The target is a protein from Actinomycetes annotated as a TAT (twin-arginine translocation) pathway signal sequence, and the chain used here may be just one domain of it.

Target: MTSIDRRHFFALGGMALGAASLTSLPATALASPATSTWRRQKSVNGWSVLGGNEVERFPVEGSNLSVELAPAAAPVLLYVARRFVYDIESQLQPGEITGHTTDTRVRAPYESTYLSGSGITIRPLFYPVGAKNGFFEEQRIVIRDILADCEGLVAWGGDLDPVKESHFHITAPPTSGRYRALAAKIGGWDDEPGKGAGSINAFAPRRLARARPN

Starting binder, a 91-residue minibinder: MRIRRSKKFLKLFKKFERKLYSFLENGDGDTDDLIDLLRRLKKENDDSGNQEIRRILSIFVNVLEYRNKYDVDRESVIYLLDELREEVDRR

In silico complex, binder last:
Amino acid sequence: MTSIDRRHFFALGGMALGAASLTSLPATALASPATSTWRRQKSVNGWSVLGGNEVERFPVEGSNLSVELAPAAAPVLLYVARRFVYDIESQLQPGEITGHTTDTRVRAPYESTYLSGSGITIRPLFYPVGAKNGFFEEQRIVIRDILADCEGLVAWGGDLDPVKESHFHITAPPTSGRYRALAAKIGGWDDEPGKGAGSINAFAPRRLARARPN
Amino acid sequence: MRIRRSKKFLKLFKKFERKLYSFLENGDGDTDDLIDLLRRLKKENDDSGNQEIRRILSIFVNVLEYRNKYDVDRESVIYLLDELREEVDRR
């Protein structure tokens, strides 16, 4: 028999009910977190949820950092990470960039992308959910330049609801031809100079360093 | 000429630390009181012009204003306090 004073309706943010409420809030309504458990086999962007044995750890070039990602997501998300470290915050500590997790608790559907290794966070304790305006204007310009290089196939959490300025994820499923083309382009930025779209290669820190005379 | 953090700032900071720890350990206090202390710290800091302290205080206020739950961002609150303490101690 349910108590009529503690309806889950109050816990879910519905209309206020009077003292004679026909529902009751669960005894744990105040302990209900702002999170929910992700139960689907794919993250919100169509990538498979992975166990820890199904991801790989990738170095972030030009730093002492590494991040666990789905292998197919790595070229693009490592590009975001490299640009962030080079152009925005070069003094990140190990563990301040994270990717894949098996923790199924999400505060928004886009956090499911960590479960599939198709999203990353960068310094999430400094740029947590709900906090905005954590970047200086020049840093936001760099973030916009990074997103432009990703051709609309990476979402930044500063544009999402709830905001999470530490967050980036791939917006297309792994089967998307547009995504595969972007990943191949970025993954080939160390390739031969015969490519027509060299802007990604020209902006990579390693390529810029190699282009300079010694 | 060097500008030191005022005795008033340091006193407010220690008061903020004590109240924040009590809030985190026991659930004591009101986040509005913590936010008020952070705003007072920001005002005291503005005369010294420390931009990193100002940035950290602003983020801290945002985190507490968007929080009506204690457990999800507890680690961020502790992290922000440590970052703030490091900047305060740098001078």

The site is mostly loops, mixing a largely nonpolar stretch from target Leu125 to Phe136 with charged residues such as Glu89, Glu96 and Arg123. The binder meets it with its third and fourth helices. Every structure and binding effect here is computed, not measured. Each mutant is compared with the baseline, the best design so far, and all mutations are in the binder.

Is valine in place of Ile56 enhancing, neutral or detrimental for affinity?

Prediction: Neutral, so the baseline stays. Ile56, in the third helix, rests against target Phe126. Valine is one carbon smaller but likewise branches at the beta carbon, next to the backbone, and keeps that contact as the binder shifts.

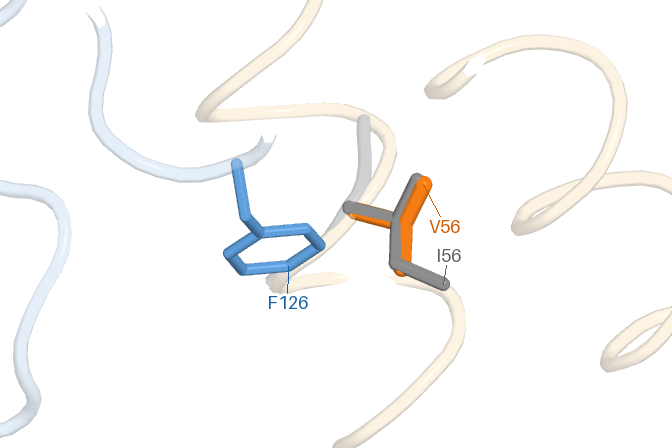
Valine (orange) in place of Ile56 (gray), beside target Phe126 (blue). Here and below, any dashes link polar atoms that lie close in one sampled model; only those that persist from model to model count as bonds in the text.

Does methionine in place of Ile56 raise, lower or preserve binding?

Prediction: Lowers it sharply. No reliable binding arrangement emerges. Methionine is hydrophobic too, but long and unbranched, so the spot beside target Phe126 may need a more compact shape.

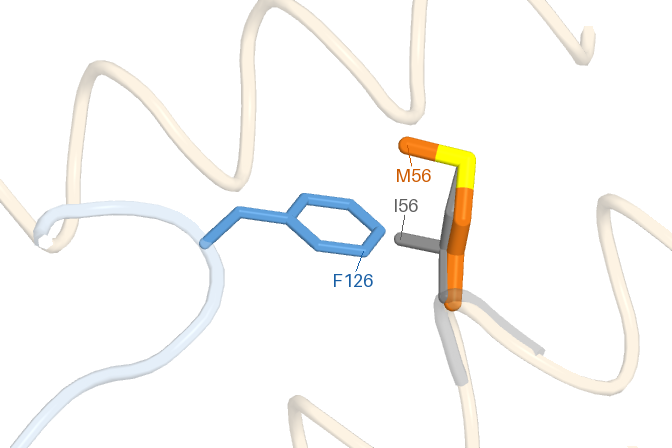
Methionine in place of Ile56, with target Phe126.

Do valine in place of Ile59, serine in place of Glu75, glutamate in place of Tyr79 and tyrosine in place of Glu83 together make the binder less effective?

Prediction: Yes, far less effective, with no dependable complex. In the baseline, Ile59 lies against target Phe126 and Gly134, while Glu75 grazes target Leu125. Tyr79 hydrogen-bonds to target Glu96 and Arg123 and covers Leu125 and Phe126, and Glu83 forms a salt bridge with that same arginine. Much is disturbed, and no single mutation can be blamed.

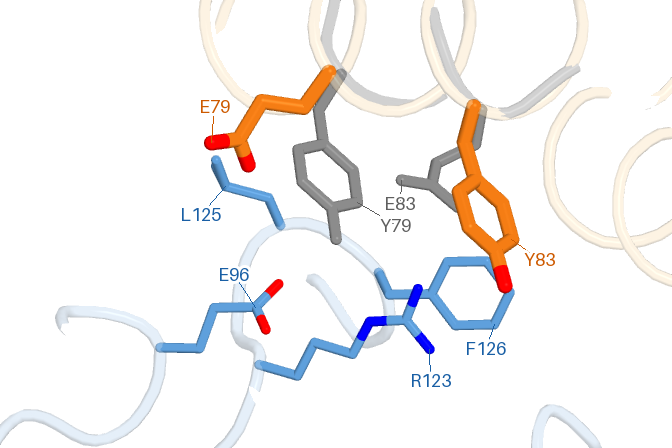
Glutamate in place of Tyr79 and tyrosine in place of Glu83, with target Glu96, Arg123, Leu125 and Phe126.

How would you classify arginine in place of Tyr79: enhancing, neutral or detrimental?

Prediction: Strongly detrimental. The binder's placement becomes uncertain. Arginine could in principle pair with target Glu96, but it probably brings positive charge near target Arg123 and lacks tyrosine's ring for covering Leu125 and Phe126.

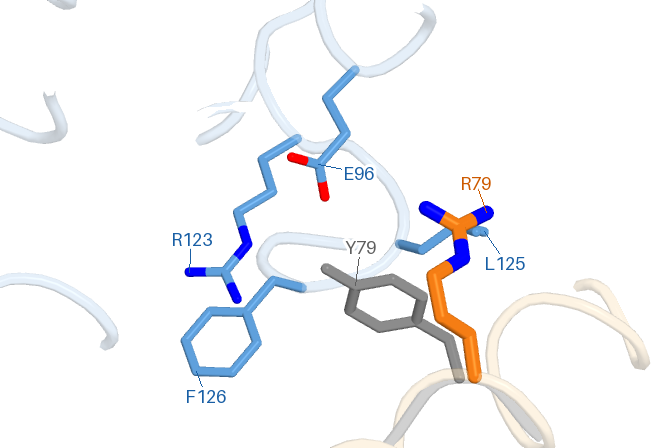
Arginine in place of Tyr79, with target Glu96, Arg123, Leu125 and Phe126.

Is binding raised, lowered or preserved by leucine in place of Ile59?

Prediction: Lowered, and no convincing complex forms. Leucine has the same atoms as isoleucine but branches farther out, which may fit poorly against target Phe126 and Gly134.

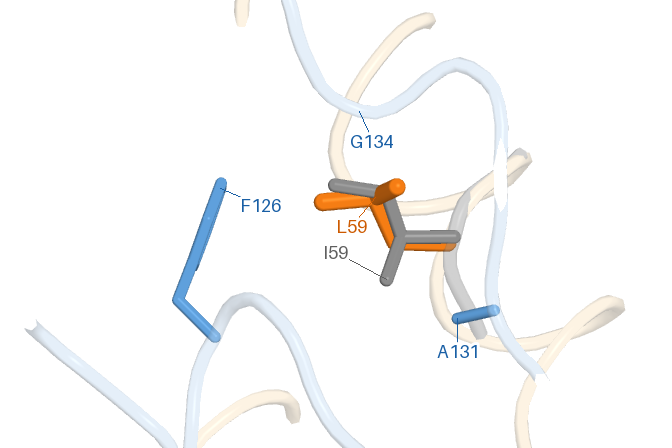
Leucine in place of Ile59, with target Phe126, Ala131 and Gly134.

Is the binder less effective with phenylalanine in place of Arg55, leucine in place of Ile56, arginine in place of Asp71 and aspartate in place of Glu75?

Prediction: Yes, much less effective, with no trustworthy placement. Arg55, in the third helix, makes a salt bridge to target Glu89 and hydrogen bonds to Tyr127 and the Gly134 backbone, none of which phenylalanine can supply. Asp71 and Glu75 only brush the target. Losing the arginine is a plausible cause, but the residue facing target Phe126 at position 56 changes too.

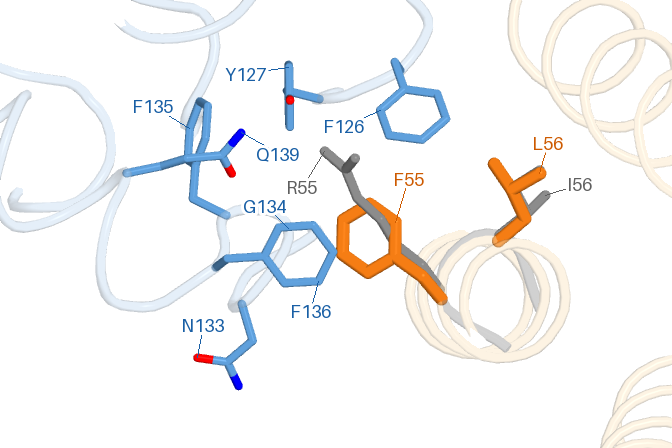
Phenylalanine in place of Arg55 and leucine in place of Ile56, with target Phe126, Tyr127, Gly134 and Phe136.

Taken alone, is leucine in place of Ile56 enhancing, neutral or detrimental?

Prediction: Strongly detrimental, again without a reliable complex. This mutation alone could account for the previous result. With valine tolerated and both leucine and methionine costly, position 56 appears to need beta branching against target Phe126.

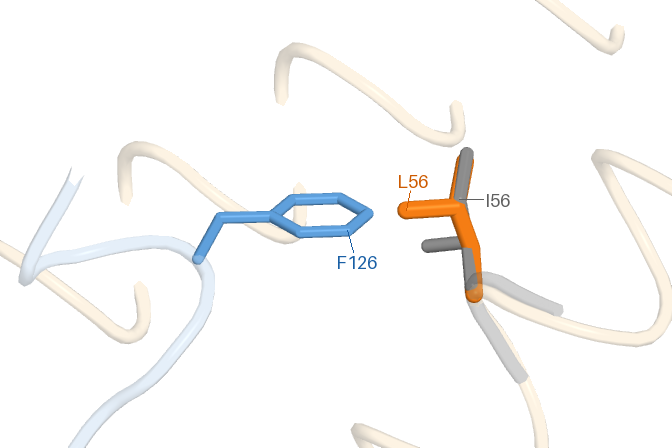
Leucine in place of Ile56, with target Phe126.

Will isoleucine in place of Leu80 raise, lower or preserve binding?

Prediction: Raise it, making this mutant the baseline. Both side chains reach target Phe126 from the fourth helix, and binder Val72 now also settles against target Pro128. The different branching may seat the helix and its preceding loop more snugly.

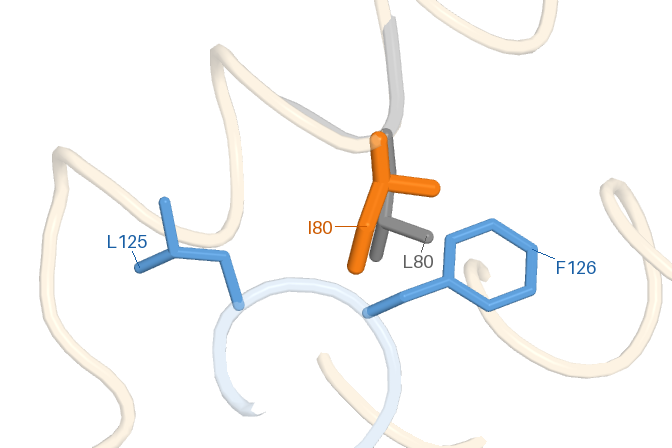
Isoleucine in place of Leu80, with target Leu125 and Phe126.

Does aspartate in place of Tyr79 leave the binder less effective?

Prediction: Yes, far less effective, and the complex is no longer well defined. Aspartate is probably too short and polar to cover target Leu125 and Phe126, and its charge may repel Glu96. Neither charge substitutes for tyrosine's ring and hydroxyl.

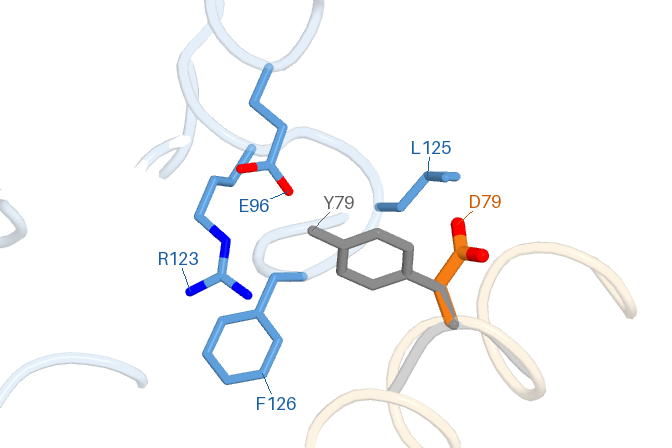
Aspartate in place of Tyr79, with target Glu96, Arg123, Leu125 and Phe126.

What is the effect of arginine in place of Gln51: enhancing, neutral or detrimental?

Prediction: Enhancing, and the mutation joins Ile80 in the baseline. Gln51, in the third helix, hardly reaches target Phe136. As the binder shifts, arginine lies against that ring and forms a salt bridge with target Glu138, so its length and charge both seem useful.

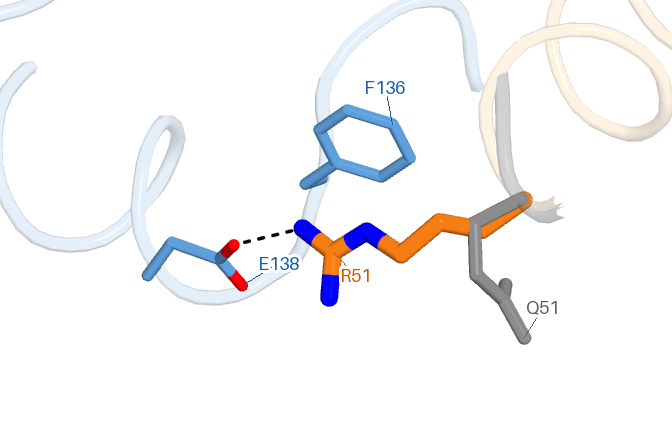
Arginine in place of Gln51, with target Phe136 and Glu138.

Does lysine in place of Arg55 raise, lower or preserve binding?

Prediction: Lowers it. In this baseline, Arg55 contacts target Phe126, Gly134 and Phe136 and hydrogen-bonds to Tyr127 and the Gly134 backbone, despite sitting near the like-charged Arg123. Lysine keeps Tyr127 and Phe136 and gains Glu89 and Gln139, but loses Phe126 and Gly134. The binder also moves, pulling its Val72 off target Pro128. These losses apparently outweigh the gains.

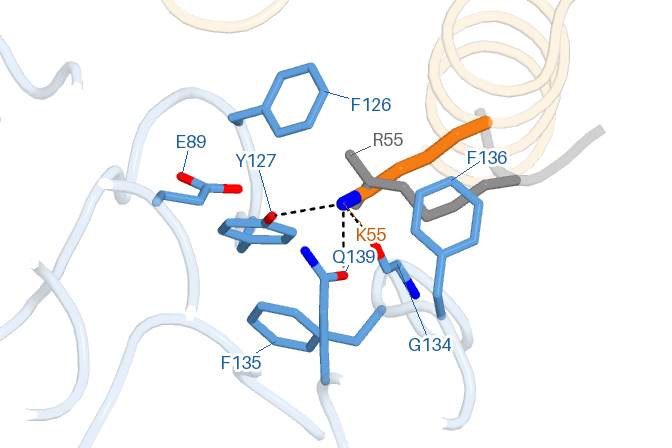
Lysine in place of Arg55, with target Glu89, Phe126, Tyr127, Gly134, Phe136 and Gln139.

Does proline in place of Val72 make the binder less effective?

Prediction: No, about equally effective, so valine stays. The binder shifts, and proline, in the loop between the third and fourth helices, finds no lasting partner. Valine's contact with target Pro128 therefore looks dispensable.

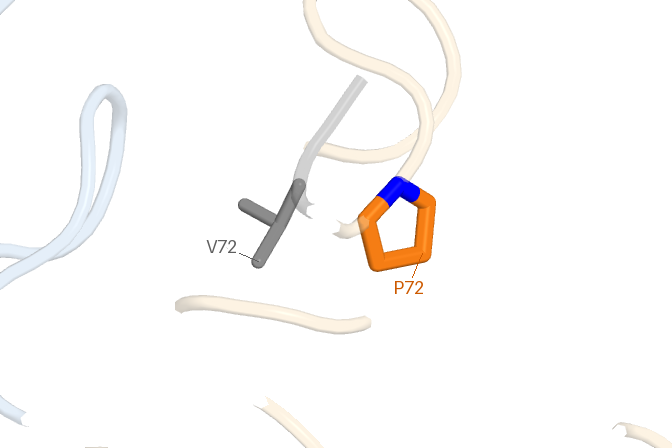
Proline in place of Val72, with no target residue close enough to show.

Is the combination of tryptophan in place of Ile59, phenylalanine in place of Arg67, phenylalanine in place of Tyr70 and lysine in place of Asp71 enhancing, neutral or detrimental?

Prediction: Strongly detrimental, with no credible arrangement. In the baseline, Arg67 touches target Leu30, Tyr70 lies against Val129, Gly130 and Pro162, and Asp71 meets Pro33 and hydrogen-bonds to the Ala34 backbone. Tryptophan may crowd target Phe126 and Gly134 where even leucine fares poorly, but its share cannot be separated.

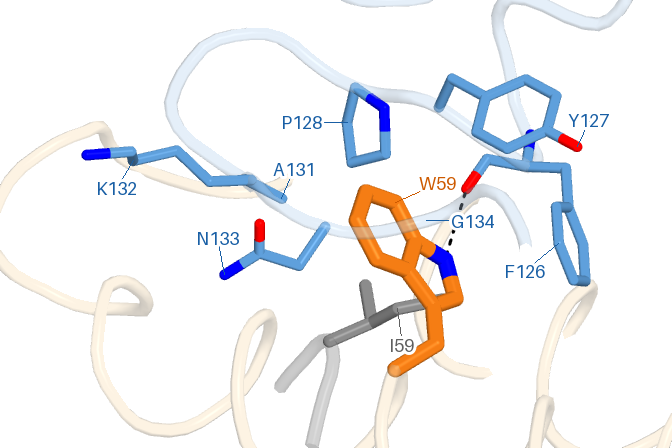
Tryptophan in place of Ile59, with target Phe126, Pro128, Ala131 and Gly134.

Is binding raised, lowered or preserved by valine in place of Glu75?

Prediction: Lowered. Both residues contact target Leu125, but the binder shifts and its Val72 leaves target Pro128. Since that contact seems dispensable, the contacts explain little. Valine may simply suit this part of the fourth helix less well.

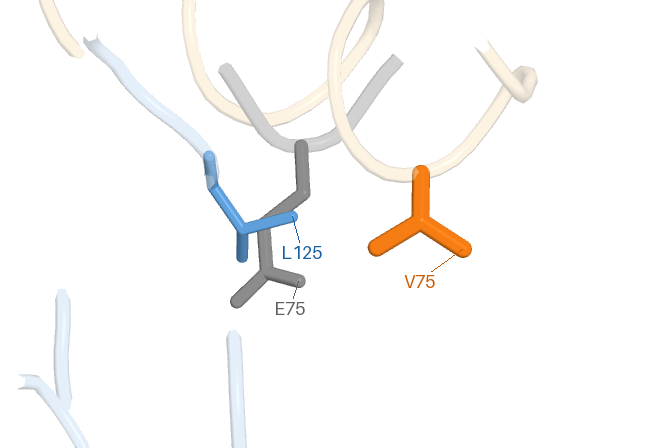
Valine in place of Glu75, with target Leu125.

Is the binder less effective with serine in place of Asn62, proline in place of Asp71, proline in place of Val72 and glutamate in place of Arg85?

Prediction: No, more effective, and all four mutations enter the baseline. Ser62 keeps asparagine's contact with target Ala131 and its hydrogen bond to the Lys132 backbone, while also nestling against that lysine. Pro71 trades target Pro33 and Ala34 for Ala31, and Pro72 leaves Pro128 to skim Leu30 and Ala31. Position 85 has no steady target contact either way. The binder shifts, and its Asp73 gains a salt bridge with target Arg107. The prolines may stiffen the loop helpfully, but the gain belongs to the set.

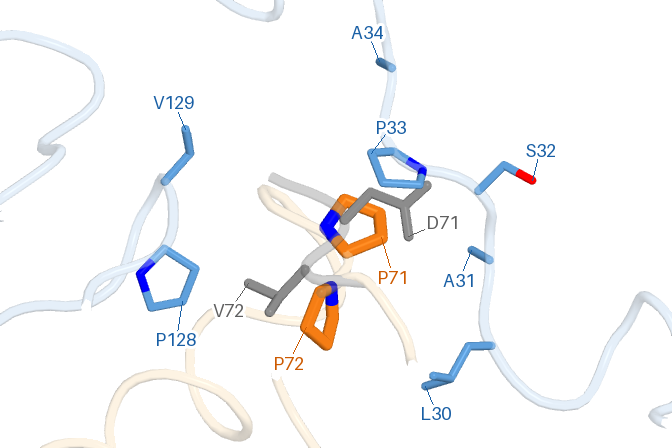
Prolines in place of Asp71 and Val72, with target Leu30, Ala31, Pro33, Ala34 and Pro128.

How would you classify serine in place of Arg74: enhancing, neutral or detrimental?

Prediction: Neutral, so arginine stays. Arg74, in the fourth helix, lies along target Leu25 and Leu30, whereas serine only grazes Leu30. Binder Ser76 picks up a contact with target Pro128, which may compensate.

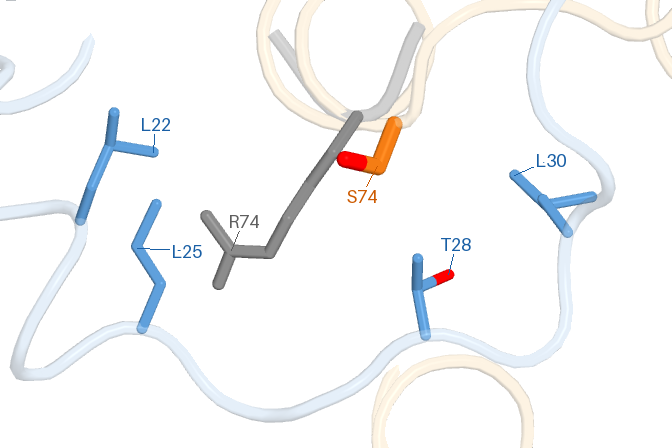
Serine in place of Arg74, with target Leu22, Leu25, Thr28 and Leu30.

Do valine in place of Leu24, histidine in place of Arg51, glutamate in place of Ser62 and arginine in place of Tyr70 together raise, lower or preserve binding?

Prediction: Lower it sharply, leaving no dependable complex. Histidine is unlikely to keep the salt bridge to target Glu138, and arginine puts a charge where Tyr70 meets target Val129, Gly130 and Pro162. The contacts of Leu24 with target Leu30 and of Ser62 with target Lys132 are also at stake, so the cause is unresolved.

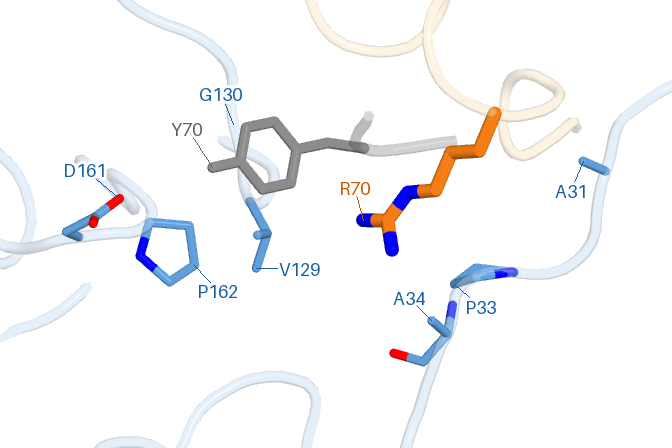
Arginine in place of Tyr70, with target Val129, Gly130, Asp161 and Pro162.

On the current baseline, does lysine in place of Arg55 make the binder less effective?

Prediction: No, about equally effective, and arginine stays. Lysine keeps the salt bridge to target Glu89 and the hydrogen bonds to Tyr127 and the Gly134 backbone, adding another to Gln139. It loses target Phe126, while binder Ser62 and Arg74 loosen against target Lys132 and Leu30, respectively. Unlike before, the binder holds its position and lysine retains Gly134, which may explain the different outcome.

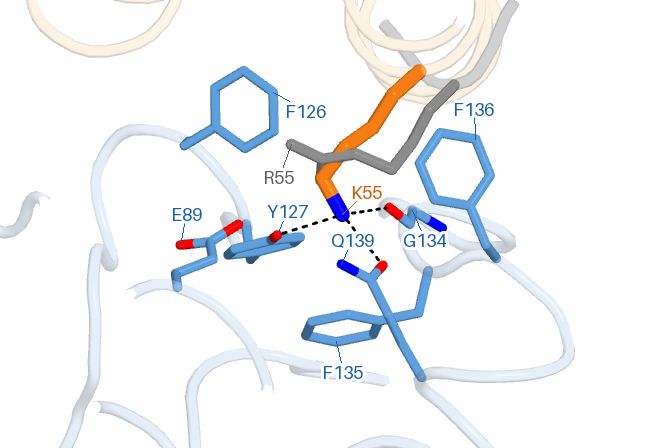
Lysine in place of Arg55, with target Glu89, Phe126, Tyr127, Gly134, Phe136 and Gln139.

The best design carries Arg51, Ser62, Pro71, Pro72, Ile80 and Glu85. It is predicted to bind far better than the starting binder, with a confidently modelled interface.

Final binder: MRIRRSKKFLKLFKKFERKLYSFLENGDGDTDDLIDLLRRLKKENDDSGNREIRRILSIFVSVLEYRNKYPPDRESVIYILDELEEEVDRR

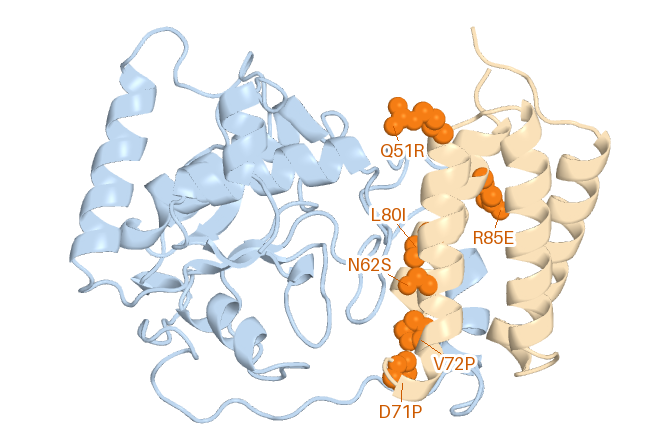
The final complex, with the target pale blue, the binder pale orange and the side chains that differ from the start as orange spheres.

The predictions favor a closely fitted hydrophobic cluster around target Phe126: isoleucine or valine at binder position 56, and isoleucine at 59 and 80. Beside it they favor Tyr79, whose ring covers target Leu125 and Phe126 while its hydroxyl reaches Glu96 and Arg123.

Around that core, they favor long, positive side chains: arginine at 51 for target Phe136 and Glu138, and arginine at 55 for Glu89, Tyr127 and Gly134, with lysine adequate there only in some settings. Binder Glu83 and Asp73 pair with target Arg123 and Arg107, and Tyr70 lies against target Val129, though none is tested alone. Ser62, Pro71, Pro72 and Glu85 are supported only as a group, while positions 72 and 74 tolerate change.

The predictions argue against leucine or methionine at 56, leucine at 59, valine at 75 and a charged residue at 79. Near target Phe126, the shape of a side chain appears to matter as much as its hydrophobicity.